The target is a bacterial nucleotidyltransferase.

Target sequence: MMTQRTIVAALNGKRAYMHEQFGVKKLALFGSFAAGTAGKSSDVDLIIEFDRPIGLKFMRLAEYLEKLLGRKVDVLTPDGLKGIRTKTAADSIRKGLKYV

Starting nanobody, numbered sequentially along the chain: EVQLVESGGGVVQPGGSLRLSCAASGFTLGYNPMYWYRQAAGIERELIASIDPSGYPDYVDSVKGRFTISRDNSENTMYLQMNSLRAEDTGLYYCAKMGGGFGDDRDRPGDLFYWGQGTLVTVSS

This is the structural model for those sequences.
Amino acid sequence: MMTQRTIVAALNGKRAYMHEQFGVKKLALFGSFAAGTAGKSSDVDLIIEFDRPIGLKFMRLAEYLEKLLGRKVDVLTPDGLKGIRTKTAADSIRKGLKYV
Amino acid sequence: EVQLVESGGGVVQPGGSLRLSCAASGFTLGYNPMYWYRQAAGIERELIASIDPSGYPDYVDSVKGRFTISRDNSENTMYLQMNSLRAEDTGLYYCAKMGGGFGDDRDRPGDLFYWGQGTLVTVSS
């Protein structure tokens, strides 16, 4: 079963690769894994900041992350966080971030 | 709740044009990377175009130069202008949003994207 610690270790082990191939600059967990409430079927919720536009490569990154982590991922960007219209939800995400 | 509603599909002759729309609700479209996919019968969905929050477009080679992705942030709507249509462009066209439904929307297990219902484009003589 994946835990917060195992997810963080897996992501950190691939930071250079993700930066080189996909432009990943910053990476943080949110949601149930960041809060310690994840169950067996929980998706991994990630905020990813990029140092360049990656266009269609975003799909390749998402597939790569699912393979690396062995479960579905939900990816948000810092701009996407600004687009969450419920202020309480956006504040909860910001408050609960676990940077990798 | 995140919702995406595609429209603008129809029947056209080869060489014709169509403009597809993707009306978004439950999130601010202009803050998200947004995508167009299409699906021909018996084939997996194909990613064809993207637009990021800065307005940077990207396309697969098969549609580059013929299709233009755009958006109107004041209407919270994304568009796909399709010109010089070919028979192989026939299919169901979907707009898609990657993730970001936390707190505002129901979780949606499955693929990495939230999807609309699709709009059918038929290119036939």
């Amino acid at each position: 079963m994946m835990t917060q610690r195992t997810i963080v270790a897996a992501l950190n082990g691939k930071r250079a690769y993700m930066h080189e191939q996909f432009g990943v600059k910053k990476l943080a967990l949110f949601g149930s894994f960041a809060a310690g409430t994840a169950g067996k079927s929980s998706d991994v919720d990630l905020i990813i900041e990029f140092d360049r536009p990656i266009g269609l490569k975003f799909m390749r990154l998402a597939e790569y992350l699912e393979k690396l982590l062995g479960r579905k991922v939900d990816v948000l960007t810092p701009d996407g966080l600004k687009g969450i219209r419920t202020k309480t939800a956006a504040d909860s995400i910001r408050k609960g971030l676990k940077y990798v | 709740e995140v919702q995406l509603v595609e429209s603008g599909g129809g029947v056209v002759q080869p060489g014709g044009s169509l403009r597809l729309s993707c009306a978004a609700s439950g999130f601010t479209l202009g803050y998200n990377p947004m995508y167009w996919y299409r699906q021909a019968a018996g084939i997996e969905r194909e990613l064809i175009a993207s637009i990021d929050p800065s307005g940077y477009p990207d396309y697969v080679d098969s549609v580059k130069g013929r299709f233009t992705i755009s958006r109107d942030n004041s209407e919270n709507t994304m568009y796909l202008q399709m010109n010089s249509l070919r028979a192989e462009d026939t299919g169901l066209y979907y707009c898609a949003k990657m993730g970001g439904g936390f707190g505002d929307d129901r979780d949606r297990p499955g693929d990495l994207f939230y999807w609309g219902q699709g709009t059918l484009v038929t290119v036939s003589s």

All structures and binding outcomes here are computer predictions, not measurements.

## Mutant 1: Y31H, D58W, F113L

Together, Y31H, D58W and F113L are expected to reduce affinity relative to the starting design. There, the binder's Tyr31 lies against target Asp79, Lys82 and Gly83, its Asp58 hydrogen-bonds to the backbone of target Leu56, and its Phe113 rests on target Met59. The mutant has no reliable pose, and no single change can be blamed.

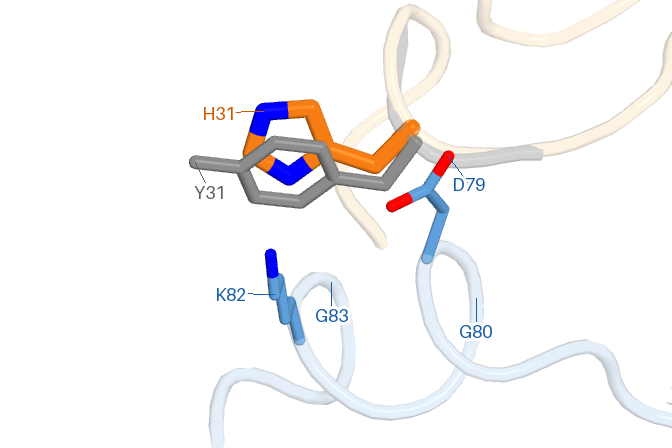
Y31H overlaid on the earlier pose, with the old side chain gray, the new one orange, and target Asp79, Gly80, Lys82 and Gly83 blue. In every panel, a dashed line is a polar contact in that particular model; the description keeps to bonds found in a majority of the models.

## Mutant 2: Y35R

Predicted binding is weaker with Y35R. Tyr35, in CDR1, only grazes target Phe58, and the arginine version cannot be placed with confidence. A charge may be unwelcome beside that hydrophobic surface.

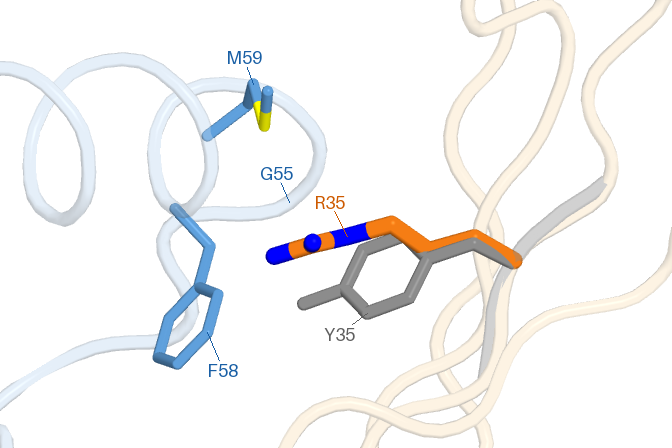
Y35R overlaid on the earlier pose, with target Gly55, Phe58 and Met59.

## Mutant 3: Y31S, D104Y, D111Q

Combining Y31S, D104Y and D111Q lowers predicted affinity. In the starting CDR3, Asp104 has no lasting partner and Asp111 just brushes target Lys72. Losing the well-packed ring of binder Tyr31 is therefore a plausible cause, but that change is not isolated and the new pose is uncertain.

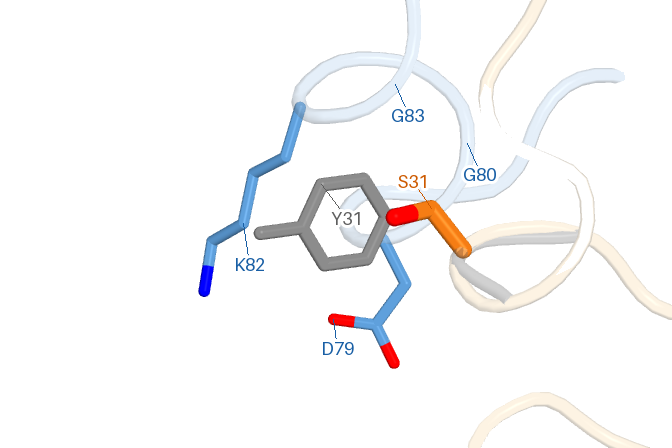
Y31S overlaid on the earlier pose, with target Asp79, Gly80, Lys82 and Gly83.

## Mutant 4: Y56R

Y56R is expected to reduce affinity. Tyr56, in CDR2, sits against target Pro53, and aromatic rings generally pair well with proline. A flexible, charged arginine is probably a poor substitute, although there is no trustworthy pose to check.

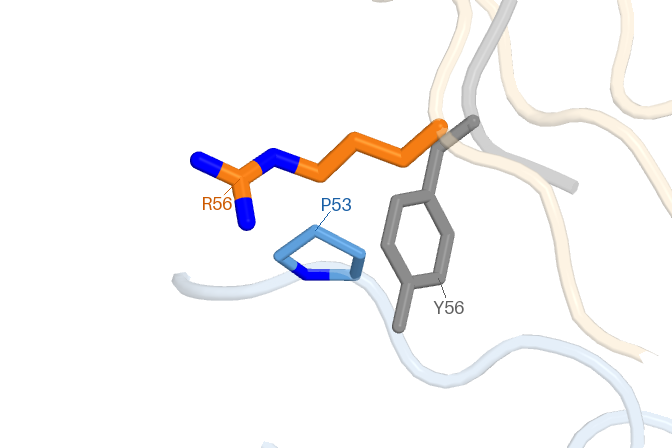
Y56R beside target Pro53.

## Mutant 5: Y31K, P33F

With Y31K and P33F, predicted binding is weaker than in the starting design. Lysine removes the ring that covers target Asp79, Lys82 and Gly83. Phenylalanine replaces a proline that hardly reaches target Thr77 but may shape CDR1. Either could matter, and the binding mode is unresolved.

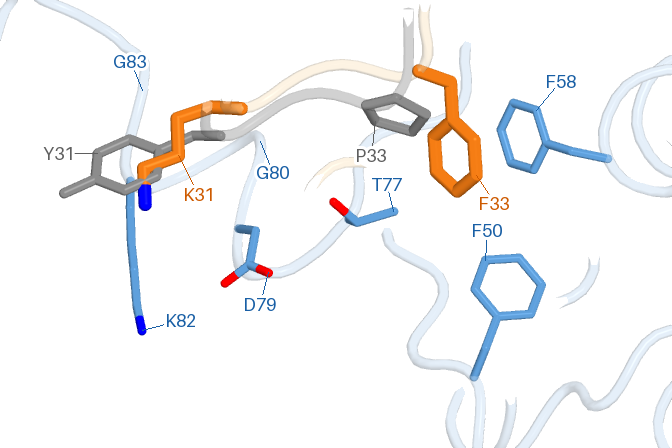
Y31K and P33F with target residues including Phe58, Thr77, Asp79 and Lys82.

## Mutant 6: M98L

M98L is expected to enhance affinity greatly, making this the best design so far. At this CDR3 position, methionine and leucine both contact target Phe58 and Val75, so the partners alone don't explain the gain. Leucine has fewer rotatable bonds to immobilize, and its shape may suit this hydrophobic patch better.

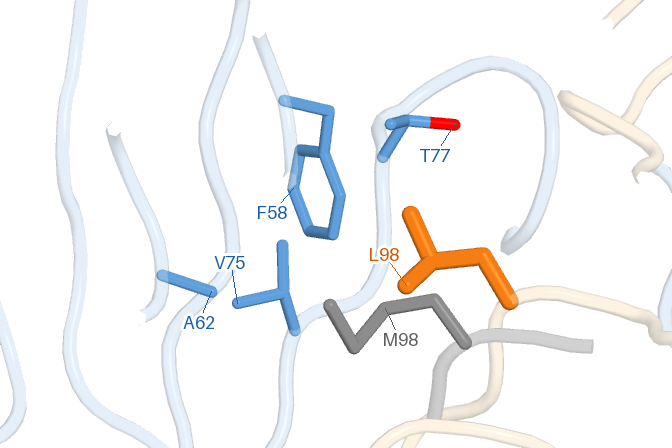
M98L with target Phe58, Ala62, Val75 and Thr77.

## Mutant 7: T28D, N32Y, G99N

Adding T28D, N32Y and G99N makes predicted binding much stronger, and all three are carried forward. Binder position 28 trades a backbone hydrogen bond with target Gly83 for a salt bridge to target Arg85. Where Asn32 only skimmed target Gly80, the larger Tyr32 lies against it and hydrogen-bonds to its backbone, which glycine leaves accessible.

Binder Asn99 loses the backbone hydrogen bond that Gly99 made to target Val75, and only lightly touches that residue and Asp74. The new CDR1 contacts offer a plausible explanation for the gain, but the contributions cannot be separated.

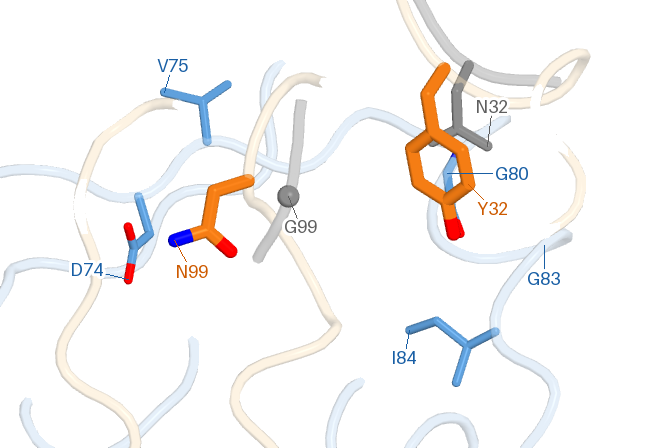
N32Y and G99N with target Asp74, Val75, Gly80, Gly83 and Ile84.

## Mutant 8: Y31L

Y31L gives much weaker predicted binding than the best design so far. No dependable pose remains, and this time the loss of Tyr31 is isolated. Its broad ring probably covers the target helix around Asp79, Lys82 and Gly83 in a way leucine cannot. The earlier mutants carrying histidine, serine or lysine here fit that reading.

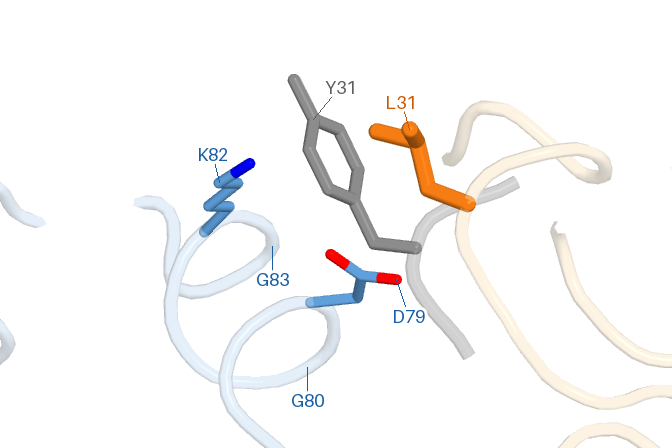
Y31L with target Asp79, Gly80, Lys82 and Gly83.

## Mutant 9: G110H, F113I

The pair G110H and F113I is expected to enhance affinity, and both changes are kept. Their partners stay the same: binder position 110 keeps its backbone hydrogen bond to target Asp43, and position 113 stays on target Met59.

The differences appear elsewhere. Binder Pro33 now meets target Phe58, and binder Tyr35 and Tyr37 close in on target Met59, while binder Leu112 leaves both target residues. This repacking may account for the gain, though neither change is tested alone.

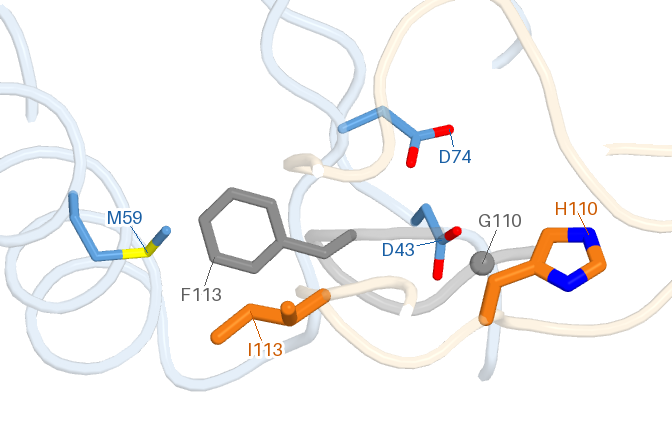
G110H and F113I with target Asp43, Met59 and Asp74.

## Mutant 10: S50W, P53D, G100I

Predicted affinity falls sharply with S50W, P53D and G100I. The mutant has no convincing pose, but the old contacts suggest reasons. Tryptophan may crowd the spot where binder Ser50 hydrogen-bonds to the backbone of target Leu56. Replacing binder Pro53 with aspartate puts a like charge beside target Asp79. Isoleucine could also restrict CDR3 where Gly100 skirts target Asp74, Val75 and Leu76.

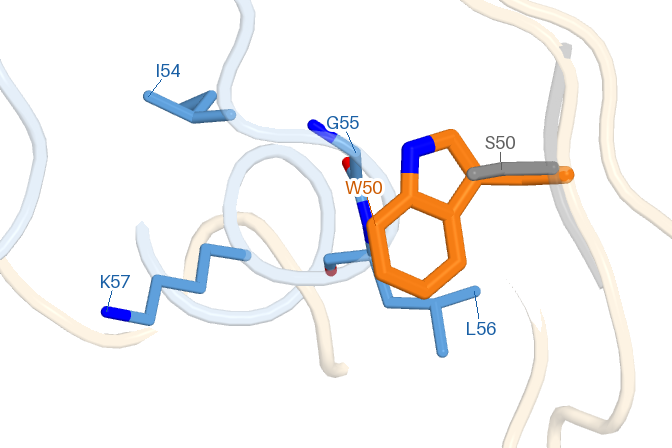
S50W overlaid on the earlier pose, with target Ile54, Gly55, Leu56 and Lys57.

## Mutant 11: Y35S

Y35S is expected to reduce affinity substantially. In the best design so far, Tyr35 presses against target Met59, which serine can scarcely reach. Binder Tyr37 also loses Met59, and binder Ser50 lets go of target Leu56. The ring seems to support its neighbors, and a new backbone hydrogen bond from binder Gly100 to target Asp74 does not compensate.

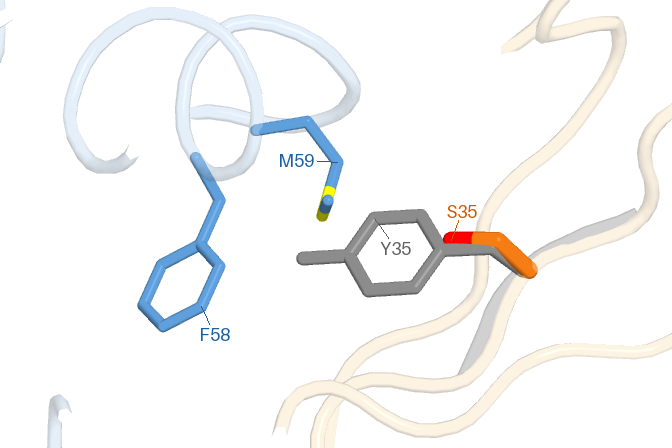
Y35S with target Phe58 and Met59.

## Mutant 12: D58T

With D58T, predicted binding is far weaker. Threonine still contacts target Gly55 and Leu56 but lacks aspartate's hydrogen bond to the Leu56 backbone. Binder Ser50 also loses Leu56 and binder Tyr56 loses Gly55, although binder Gly100 gains a hydrogen bond to target Asp74. The aspartate probably anchors CDR2 in a way packing alone cannot.

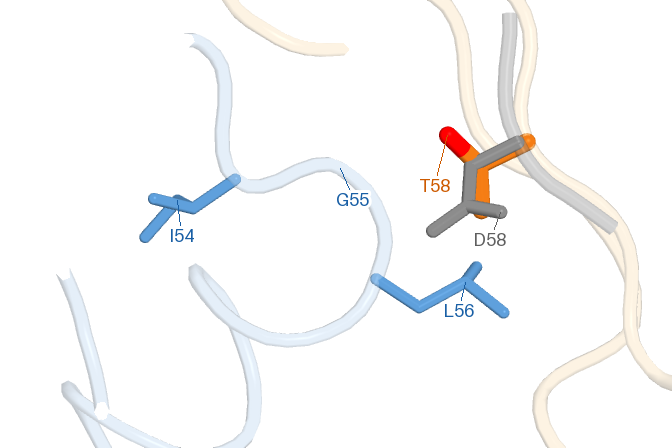
D58T with target Ile54, Gly55 and Leu56.

## Mutant 13: S50Y

S50Y causes a large drop in predicted affinity. Tyrosine lies against target Gly55 and Leu56 but gives up serine's hydrogen bond to the Leu56 backbone. Binder Tyr56 and Leu112 also lose touch with target Gly55 and Glu63, respectively. The site appears to need a small polar group, consistent with the earlier tryptophan mutant.

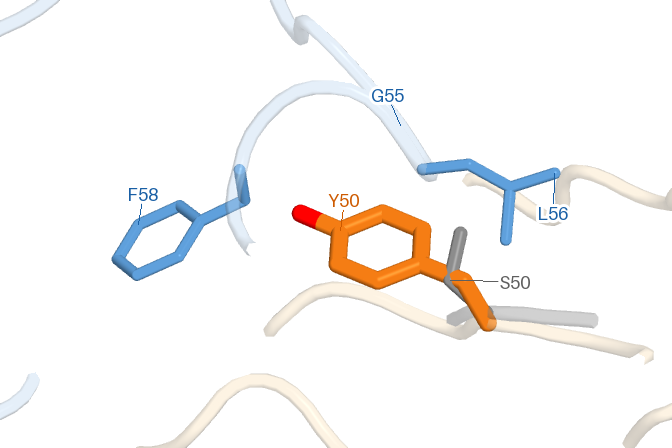
S50Y with target Gly55, Leu56 and Phe58.

## Mutant 14: L98V, H110K, D111N

L98V, H110K and D111N together weaken predicted binding. Binder Leu98 spans target Phe58, Met59, Ala62 and Val75, whereas the shorter valine keeps only Met59. Lys110 loses the backbone hydrogen bond to target Asp43, and neutral Asn111 loses the salt bridge to target Lys72. Any of these could contribute, and a new salt bridge from binder Arg108 to target Asp74 does not offset them.

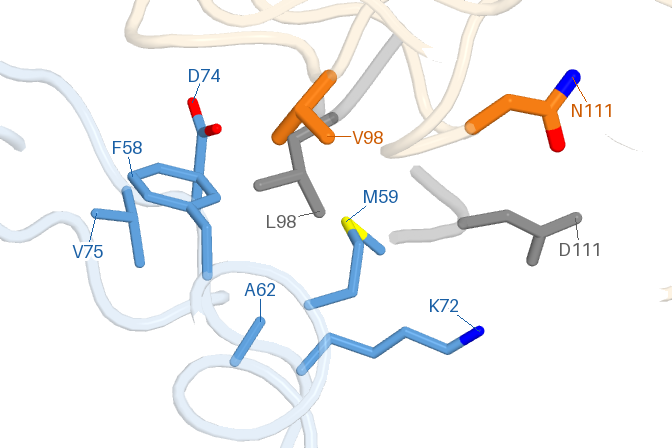
L98V and D111N with target Phe58, Met59, Ala62, Lys72, Asp74 and Val75.

## Mutant 15: F27Y, L98I, P109G

The combination of F27Y, L98I and P109G is expected to reduce affinity. Binder position 27 stays in marginal contact with target Arg85. Ile98 keeps target Phe58 and Met59 but misses Ala62 and Val75, suggesting, as valine did, that branching near the backbone fits poorly. Gly109 gives up proline's contacts with target Ser41 and Lys72 and may loosen the loop, so the cause could be shared.

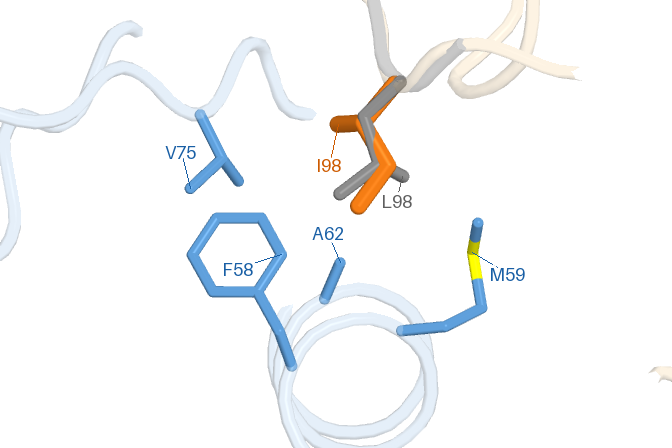
L98I with target Phe58, Met59, Ala62 and Val75.

## Mutant 16: F27R

Predicted binding is much weaker with F27R. Both side chains only graze target Arg85, so direct contacts explain little. Farther away, binder Leu98 loses target Val75 and binder Leu112 loses target Glu63. Phenylalanine may support the fold of CDR1, or the new charge may repel Arg85.

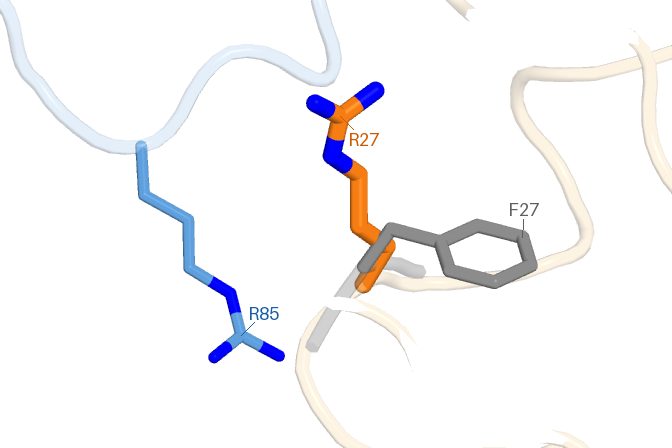
F27R beside target Arg85.

## The final design and what the target wants

The overall best is mutant 9, which carries T28D, N32Y, M98L, G99N, G110H and F113I. Its interface is modelled with confidence, and its predicted binding is far stronger than the starting design's.

Final sequence: EVQLVESGGGVVQPGGSLRLSCAASGFDLGYYPMYWYRQAAGIERELIASIDPSGYPDYVDSVKGRFTISRDNSENTMYLQMNSLRAEDTGLYYCAKLNGGFGDDRDRPHDLIYWGQGTLVTVSS

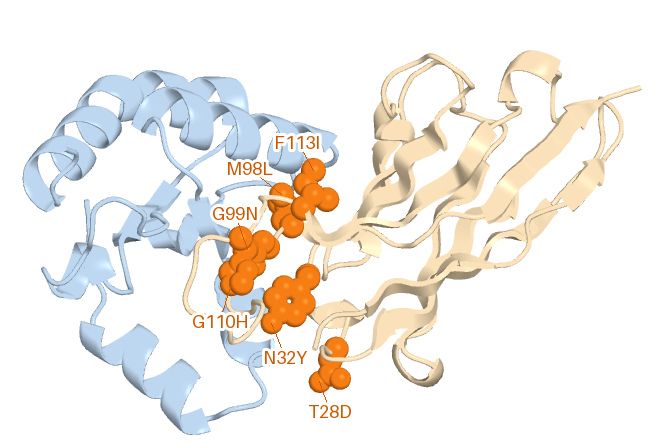
The final complex, with the target pale blue, the binder pale orange and the changed side chains as orange spheres.

The predictions favor close hydrophobic packing around target Phe58 and Met59. On the binder, this comes from leucine at 98, tyrosines at 35 and 37, Pro33 and Ile113. Along the target's Asp79 to Gly83 stretch, they favor binder Tyr31, joined in the best design by Tyr32. At the backbone of target Leu56, they favor the compact hydrogen-bonding side chains of binder Ser50 and Asp58, with binder Tyr56 covering target Pro53. The binder's acidic Asp28 and Asp111 pair with target Arg85 and Lys72, though neither is tested alone.

The predictions argue against replacing binder Tyr31 or Asp58, shrinking Tyr35, enlarging Ser50, or putting arginine in place of the aromatic rings at 27, 35 and 56. Valine and isoleucine at 98 also look unfavorable, although each is seen only alongside other changes.